# Antibody Fv variants against a bacterial antitoxin protein

The target is a bacterial antitoxin Xre/MbcA/ParS-like toxin-binding domain-containing protein.

Target sequence: MSIALKPNPLSDRSRVLSTAVVEAARRLGLGSTDLNAIIGTSQPSASRLLNGKYFIPEGSKTWELSAHFIRLYRSVSSLVGGNDELARSWLKSGNQAFDNRHPLEVVKRVDGLLHVCEYLDAHRARV

Starting Fv, numbered sequentially along each chain: VH: QVQLQQSGPRLVRPSQTLSLTCAISGDSISKKYVAWSWIRQSPSRGLEWLGRTYPYMSGSNEYAVSVKSRITVNPDTSRNQFTLQLNSVTPEDTALYYCAREYDDGPPLYIDYWGQGTLVTVSS VL: QSALTQPASVSGSPGQSITISCTGTSSDVGPIAALTWYQQHPDKAPKVLLYYVTNRQSGVSSRFSGSKSGNTASLTISGLQAEDQADYHCSSGFIGTELVFGGGTKLTVL

Predicted complex (target, then binder):
């Protein structure tokens, strides 16, 4: 039996990633509606995730998008010095690099999520 | 000490291009995590931000929606200066123009150095 | 209309405390969390007083303080002095956004 290829919500990696996703969503003020669009799951599954009743299966598409979402959170948090209010405000501000769209809306598509991460990395690469 | 020294014509005729230069001393135009910008001020509209450039990284300049179709901000790293070009001016573009440094080593941008100001009049 | 609204004028007597407000109309443009205050004396360029609502720029007197409540930021000047007579501007912006200014407030010291 292939254990490594089966989604396993009880795995340590699944629990660690899921905990990180929930914490990032909480700090960014994201509910199940926004979160499900970003990580590629259903709204009911995102709601269960936020309530600790679902874990993201290792090896799933949701897992891969969730890893990029964690990267997004770390990049925006670093840009704003850990100030959650500023992070939330920036995500909801029209940004000319994204044709005046809100970064929060841009990240709801895979190509947009990666693009916003690259944009944030460019501004954070000051060290 | 950072100083921003402006130069350029003070009278421009309608439909022409307004062109101003800001020379930087005491700092490099390529300083990381700062942007260089133009602001104008008039009695009727107050302070208006026009646009900025980020010479320390490749990327797009950012412009106010109100002037986006007519404005260009160009850095010149070899001369440590940057310029404003505002095309197709009308009398409504009459204002006191400032160049500025915007600090972005924190999340919000704010202006920590201003040029001396150049009053530009647009009239026949 | 500016996305940041300030009163046109405020006055006070020496030694008093006065407050200048700056109210945003949308969190999309001019977010209050990024609010900055500038002082401008006649015929001079503005200079920054406070950034990020509460942080004083180096060299600015502790008589100047900032706060926010809801969608309104406030600049408070305690122990008002004659040299505080100036125009005061609020602004807000992030990387990637326009820098938005309020309409300005003229402070008269009587």
């Amino acid at each position: 039996m292939s254990i490594a290829l089966k989604p396993n919500p009880l795995s340590d990696r699944s629990r660690v990633l899921s905990t990180a996703v929930v914490e990032a969503a909480r700090r960014l003020g994201l509910g199940s509606t926004d979160l499900n669009a970003i990580i590629g799951t259903s709204q009911p599954s995102a709601s269960r995730l936020l309530n600790g009743k679902y874990f993201i299966p290792e090896g799933s598409k949701t897992w891969e998008l969730s890893a990029h979402f964690i990267r997004l959170y770390r990049s925006v948090s670093s840009l704003v010095g850990g100030n959650d209010e500023l992070a939330r405000s920036w995500l909801k501000s029209g940004n000319q690099a994204f044709d005046n769209r809100h970064p929060l809306e841009v990240v709801k598509r895979v190509d947009g999520l990666l693009h916003v991460c690259e944009y944030l990395d460019a501004h954070r690469a000051r060290v | 000490q950072v100083q921003l020294q402006q130069s350029g014509p003070r009278l421009v005729r309608p439909s022409q291009t307004l062109s101003l230069t800001c020379a930087i001393s005491g700092d490099s135009i390529s300083k990381k995590y700062v942007a260089w910008s133009w602001i104008r001020q008039s009695p009727s509209r107050g302070l208006e931000w026009l646009g900025r450039t980020y010479p320390y990284m490749s990327g797009s300049n950012e412009y106010a929606v109100s002037v986006k179709s007519r404005i260009t901000v160009n850095p010149d790293t070899s001369r440590n200066q940057f310029t404003l070009q505002l095309n197709s001016v009308t009398p409504e573009d009459t204002a006191l123009y400032y160049c500025a440094r915007e600090y972005d080593d924190g999340p919000p941008l704010y202006i920590d150095y201003w040029g001396q100001g150049t009053l530009v009049t647009v009239s026949s | 209309q500016s996305a940041l609204t300030q009163p046109a004028s405020v006055s006070g007597s020496p030694g008093q405390s006065i407050t200048i407000s700056c109210t945003g109309t949308s969190s999309d443009v001019g977010p209050i969390a990024a609010l900055t205050w500038y002082q401008q004396h006649p015929d001079k360029a503005p200079k920054v007083l406070l950034y990020y609502v509460t942080n004083r720029q180096s060299g600015v007197s502790s008589r100047f303080s900032g706060s926010k409540s809801g969608n309104t930021a406030s600049l408070t000047i305690s122990g008002l002095q004659a040299e505080d007579q100036a125009d005061y501007h609020c602004s807000s912006g992030f990387i990637g956004t326009e820098l938005v200014f309020g309409g300005g407030t003229k402070l008269t010291v009587l």

All structures and binding effects here are model predictions, untested by experiment.

## Step 1

Heavy-chain P to M at position 108 accompanies light-chain S to D at position 27. The proline rests against target L86, and the serine grazes target S93. The binder is predicted to bind less readily than the parent sequence, the best design so far. Its placement is uncertain, but the loop may need proline's rigidity.

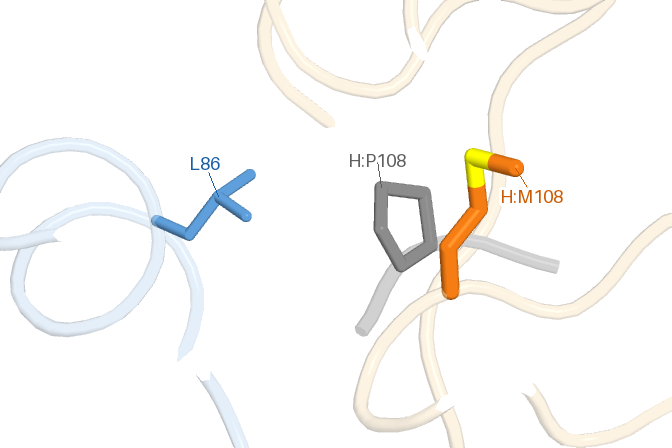
Heavy-chain P to M at position 108 near target L86, with the old side chain gray, the new orange and the target blue. Dashes in these pictures mark polar contacts in a single prediction; a bond that most other predictions lack is treated as absent in the text.

## Step 2

The heavy chain takes Y to G at position 33 and D to R at position 105. The tyrosine contacts target A125 and hydrogen-bonds to its backbone, while the aspartate has no stable partner. The modelled interface is worse than the parent's, with no reliable structure to explain why.

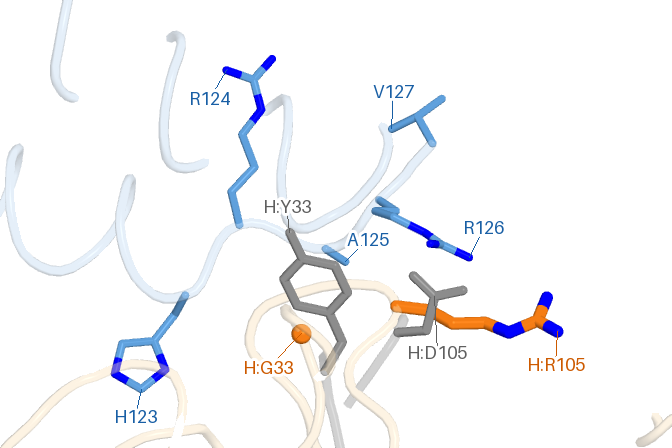
Both heavy-chain mutations, at positions 33 and 105, with target H123 through V127.

## Step 3

Heavy-chain K to R at position 32 joins light-chain A to V at position 34. The old residues brush target R126 and L86, respectively. Affinity is estimated to be lower than the parent's. The new contacts are unresolved.

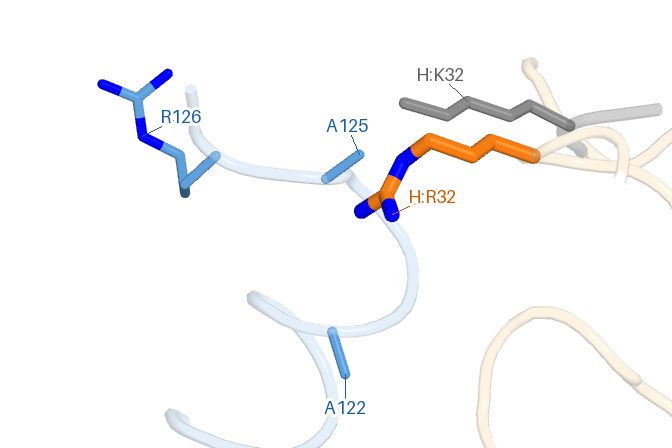
Heavy-chain K to R at position 32, with target A122, A125 and R126.

## Step 4

Heavy-chain K to R at position 32, near target R126, returns with light-chain L to I at position 35, which lacks a stable contact. Predicted binding worsens, and the complex is again uncertain. The shared arginine is a suspect, but is not tested alone.

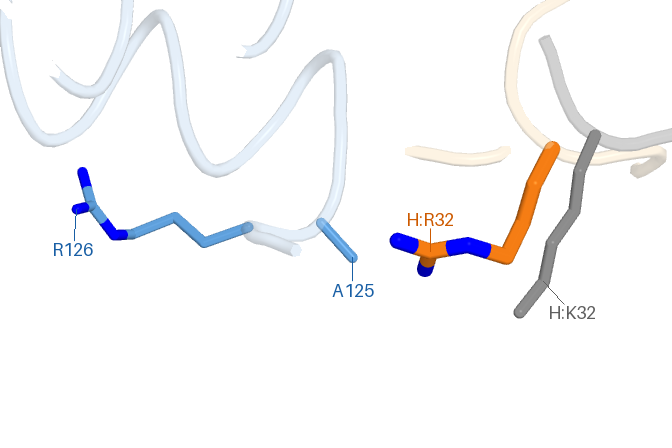
Heavy-chain K to R at position 32, with target A125 and R126.

## Step 5

Heavy-chain P to A at position 107 accompanies light-chain T to V at position 97. The proline lies against target L79 and V80, and the threonine skims target S93 and G94. The computed interaction is weaker. No dependable structure emerges, though alanine may cover the hydrophobic patch poorly.

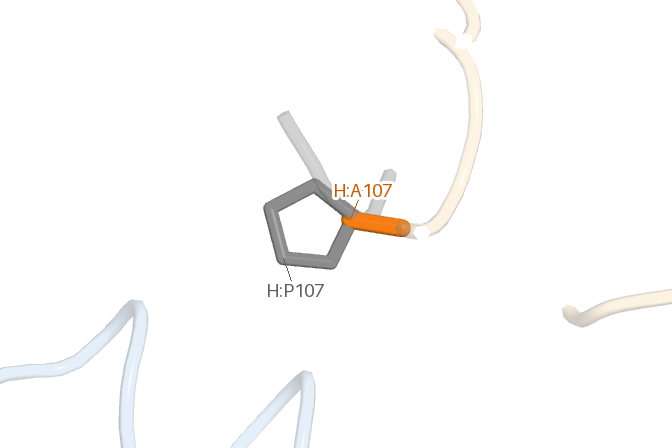
Heavy-chain P to A at position 107, with the old binder overlaid on the new pose.

## Step 6

The light chain takes D to Q at position 28 and A to K at position 33. The aspartate grazes target K92, S93 and H102, and the alanine sits against target E85 and L86. Expected affinity is lower. The geometry is uncertain, but lysine may be too large here.

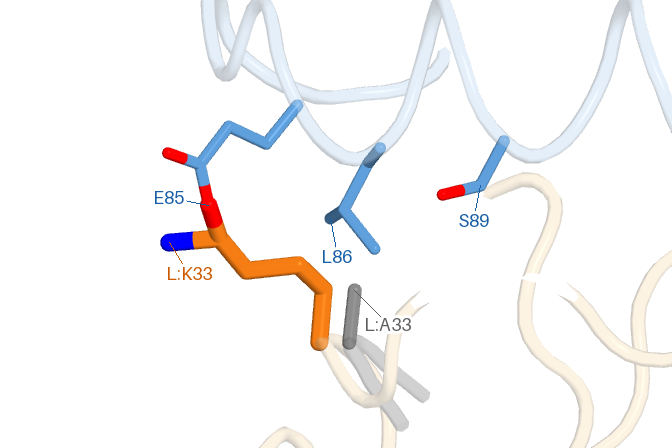
Light-chain A to K at position 33, with target E85, L86 and S89.

## Step 7

The heavy chain takes K to V at position 32 and Y to G at position 33, replacing residues that touch target R126 and A125, respectively. The binder is now predicted to bind more readily, and becomes the parent sequence.

Valine brushes target R124, and glycine has no stable contact. New hydrogen bonds link heavy-chain Y56 to target H123 and the light-chain I95 backbone to target N95, so the smaller residues may let the Fv settle differently. The same glycine appears in step 2, suggesting that its partner mutation matters.

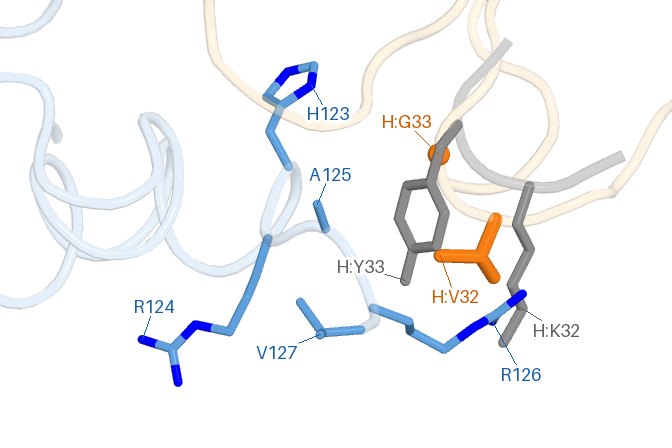
Both heavy-chain mutations, at positions 32 and 33, with target H123 through V127.

## Step 8

Heavy-chain D to I at position 104 joins light-chain T to S at position 97. The aspartate hydrogen-bonds to target H123, and the threonine skims target S93 and G94. The modelled interface is far better, and both mutations are kept.

Isoleucine only grazes target H123, while serine hydrogen-bonds to the target G94 backbone. Some contacts with target V80, W90 and N95 disappear. Serine may fit closer, and removing aspartate may avoid burying a charge, but the effects cannot be separated.

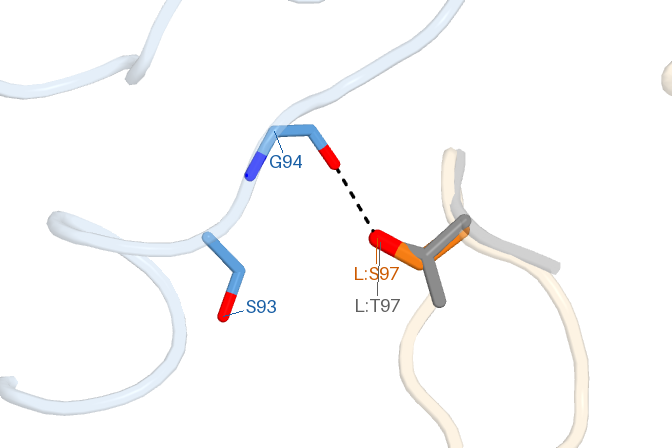
Light-chain T to S at position 97, with target S93 and G94.

## Step 9

The light chain takes I to L at position 95 and S to T at position 97. The isoleucine meets target W90, Y119 and H123, and the serine bonds to target G94. Estimated affinity falls.

Leucine keeps those contacts and adds a backbone hydrogen bond to target N95. However, threonine loses serine's bond and light-chain G96 loses one to target Y119, which may outweigh the gain.

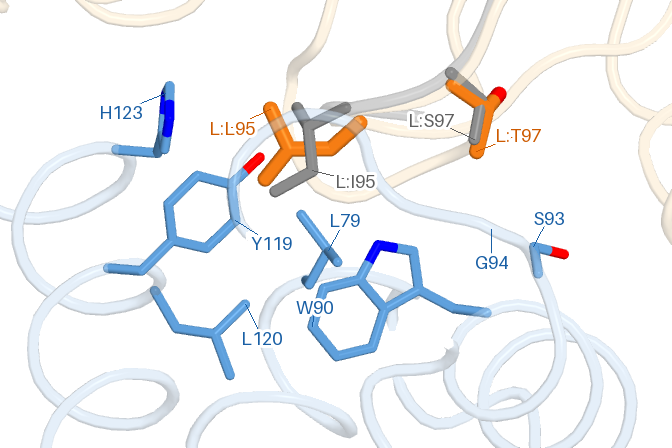
The light-chain mutations at positions 95 and 97, with target W90, G94, Y119 and H123.

## Step 10

The heavy chain takes G to E at position 33 and N to D at position 61. The old residues lightly touch target H123 and Q96, respectively. Predicted binding worsens sharply.

Glutamate grazes target R126, and aspartate has no stable partner. Heavy-chain Y56 shifts its packing from target H123 to R126, suggesting an unfavorable repositioning.

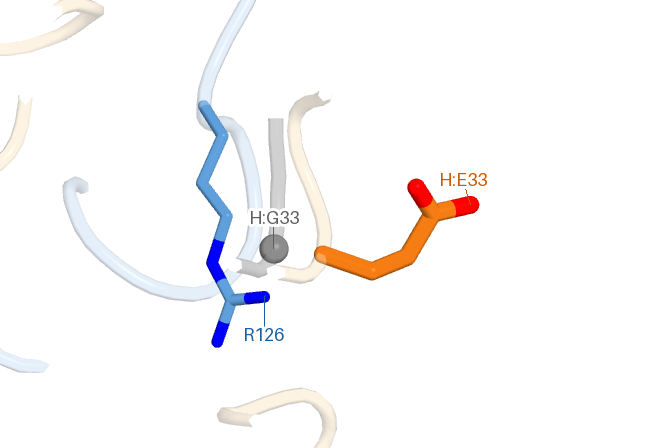
Heavy-chain G to E at position 33 near target R126, with the old binder overlaid on the new pose.

## Step 11

Light-chain P to N at position 31 replaces a residue that just reaches target S89. The computed interaction is stronger, and the mutation is carried forward.

Asparagine sits against that serine and hydrogen-bonds to it, which proline's side chain cannot do. This probably explains the gain, helped by new contacts from light-chain D28, Y52 and I95 to target H102, L86 and W90, respectively.

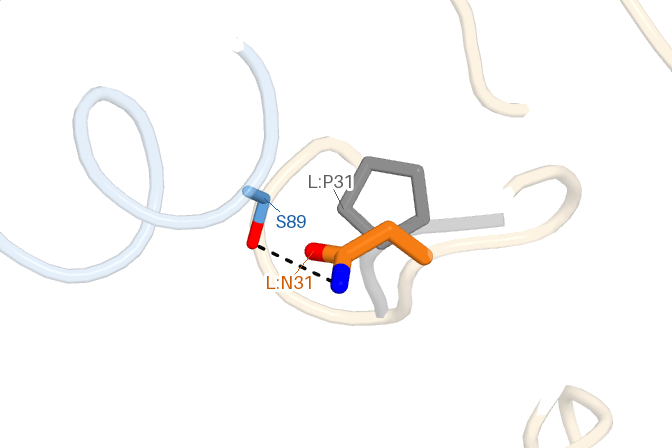
Light-chain P to N at position 31, with target S89.

## Step 12

The light chain takes F to Y at position 94 and I to M at position 95. The phenylalanine covers target L86, S89 and W90, and the isoleucine covers target W90, Y119 and H123. Expected affinity is lower.

Tyrosine loses target L86, and methionine's side chain loses target W90. Poorer hydrophobic packing probably outweighs a new backbone hydrogen bond to target N95.

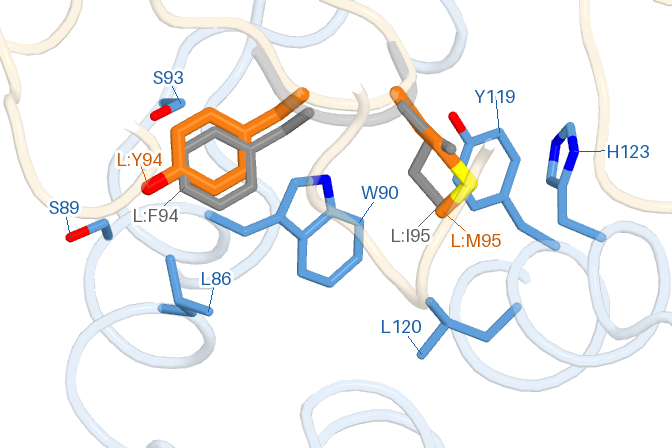
The light-chain mutations at positions 94 and 95, with target L86, W90, Y119 and H123.

## Step 13

Heavy-chain Y to F at position 56 accompanies light-chain F to D at position 94. The tyrosine contacts target A122 and hydrogen-bonds to target H123, while the phenylalanine covers target L86, S89 and W90. The binder is predicted to bind far less readily.

Its placement is uncertain. Plausible causes are the missing hydroxyl and a charge facing a hydrophobic surface.

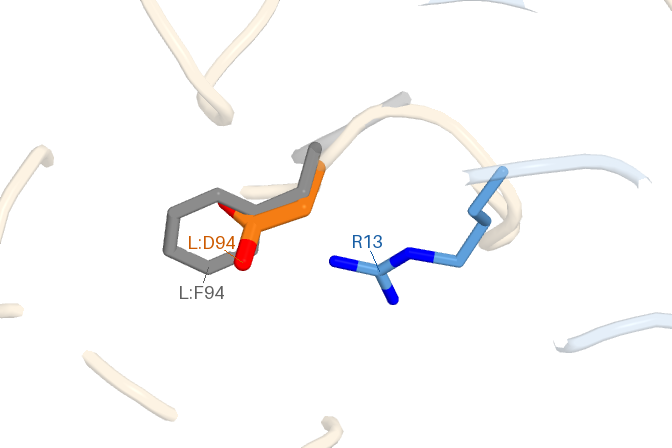
Light-chain F to D at position 94 near target R13, with the old binder overlaid on the new pose.

## Step 14

The light chain takes Y to L at position 51 and Y to S at position 52. The first tyrosine brushes target V80, and the second rests on target L86. The modelled interface is far worse.

Leucine has no stable contact, and serine scarcely reaches target L86. Heavy-chain P107 and light-chain A33 also lose packing, so the rings may support neighboring loops.

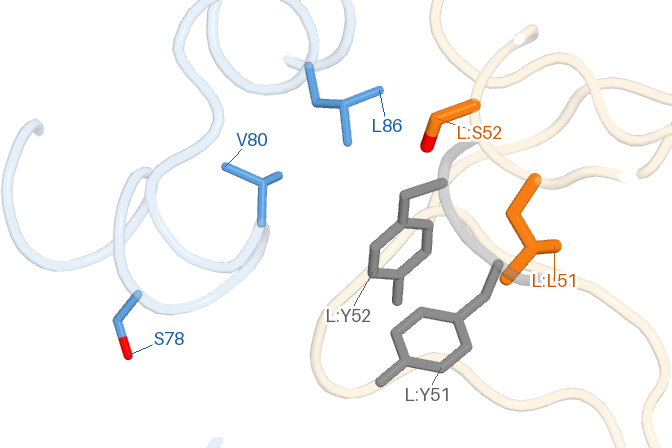
The light-chain mutations at positions 51 and 52, with target S78, V80 and L86.

## Step 15

Heavy-chain P to I at position 108 joins light-chain F to Y at position 94. Both old residues contact target L86. Affinity is estimated to be much lower.

Isoleucine keeps that contact, but tyrosine again loses it. Giving up proline's rigidity may add to the cost.

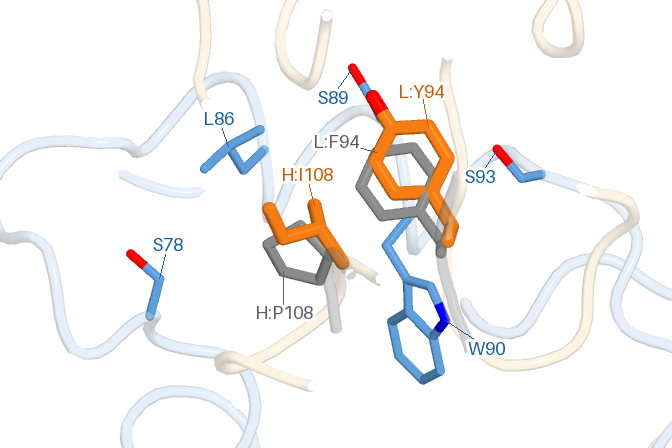
The mutations at heavy-chain position 108 and light-chain position 94, with target L86, S89 and W90.

## Step 16

The heavy chain takes M to Y at position 57 and P to L at position 107. The methionine lies against target A122 and H123, and the proline now against target V76 and W90. Predicted binding improves, and both mutations are kept.

Tyrosine adds target Y119 to methionine's contacts, while leucine spans target L79, V80 and W90. The larger side chains probably bury more hydrophobic surface, offsetting some lost light-chain packing.

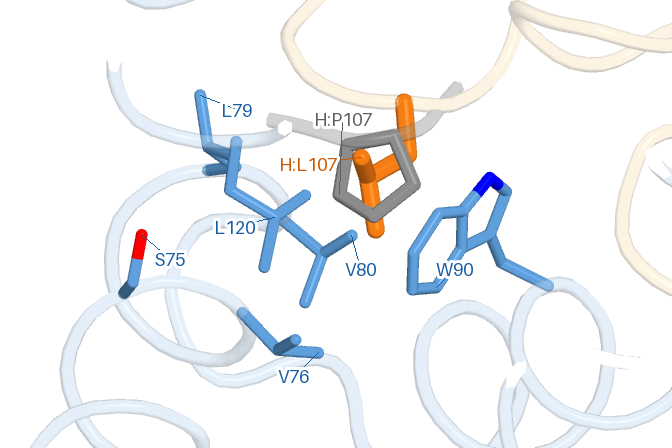
Heavy-chain P to L at position 107, with target V76, L79, V80 and W90.

## Step 17

Heavy-chain Y to N at position 54 accompanies light-chain A to F at position 34. The tyrosine rests on target H123, and the alanine grazes target L86. The computed interaction is much weaker.

The new asparagine hardly reaches target H123. Phenylalanine covers target L86, S89 and W90, but may crowd light-chain N31, which loses its hold on target S89.

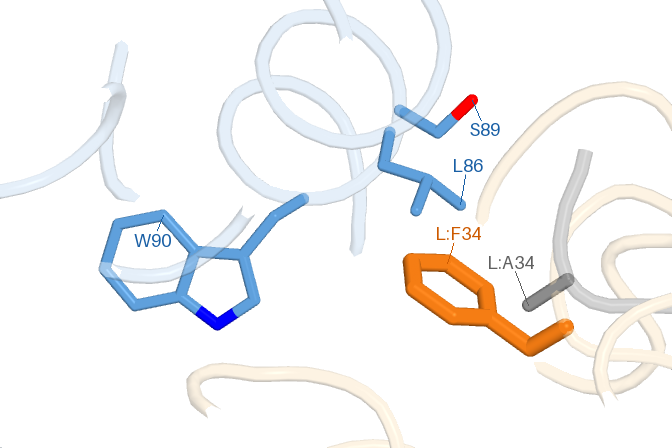
Light-chain A to F at position 34, with target L86, S89 and W90.

## What the predictions favor

The best design comes from step 16, retains the mutations of steps 7, 8 and 11, and is predicted to bind far better than the start.

Final Fv: VH: QVQLQQSGPRLVRPSQTLSLTCAISGDSISKVGVAWSWIRQSPSRGLEWLGRTYPYYSGSNEYAVSVKSRITVNPDTSRNQFTLQLNSVTPEDTALYYCAREYIDGLPLYIDYWGQGTLVTVSS VL: QSALTQPASVSGSPGQSITISCTGTSSDVGNIAALTWYQQHPDKAPKVLLYYVTNRQSGVSSRFSGSKSGNTASLTISGLQAEDQADYHCSSGFIGSELVFGGGTKLTVL

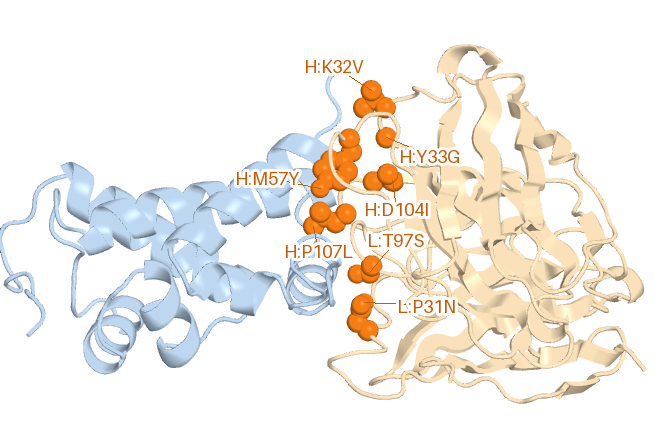
The final complex, with the target pale blue, the binder pale orange and mutated side chains as orange spheres.

The predictions favor hydrophobic cover for target L79, V80, L86 and W90, supplied by heavy-chain L107 and P108 and light-chain A33 and F94. Target Y119, A122 and H123 suit aromatic heavy-chain Y54, Y56 and Y57, together with branched light-chain I95.

Polar contacts complete the site. Small light-chain N31 and S97 hydrogen-bond to target S89 and G94, and light-chain K68 forms a salt bridge with target E85. The backbones of heavy-chain Y63 and light-chain G96 hold target Q96. Uncharged residues are favored at heavy-chain positions 32, 33 and 104.

Because most mutations come in pairs, the cautions are tentative. The predictions discourage a hydroxyl or charge at light-chain position 94, extra bulk at light-chain positions 33 and 34, replacing heavy-chain P108, and removing the tyrosines at heavy-chain positions 54 and 56 or light-chain positions 51 and 52.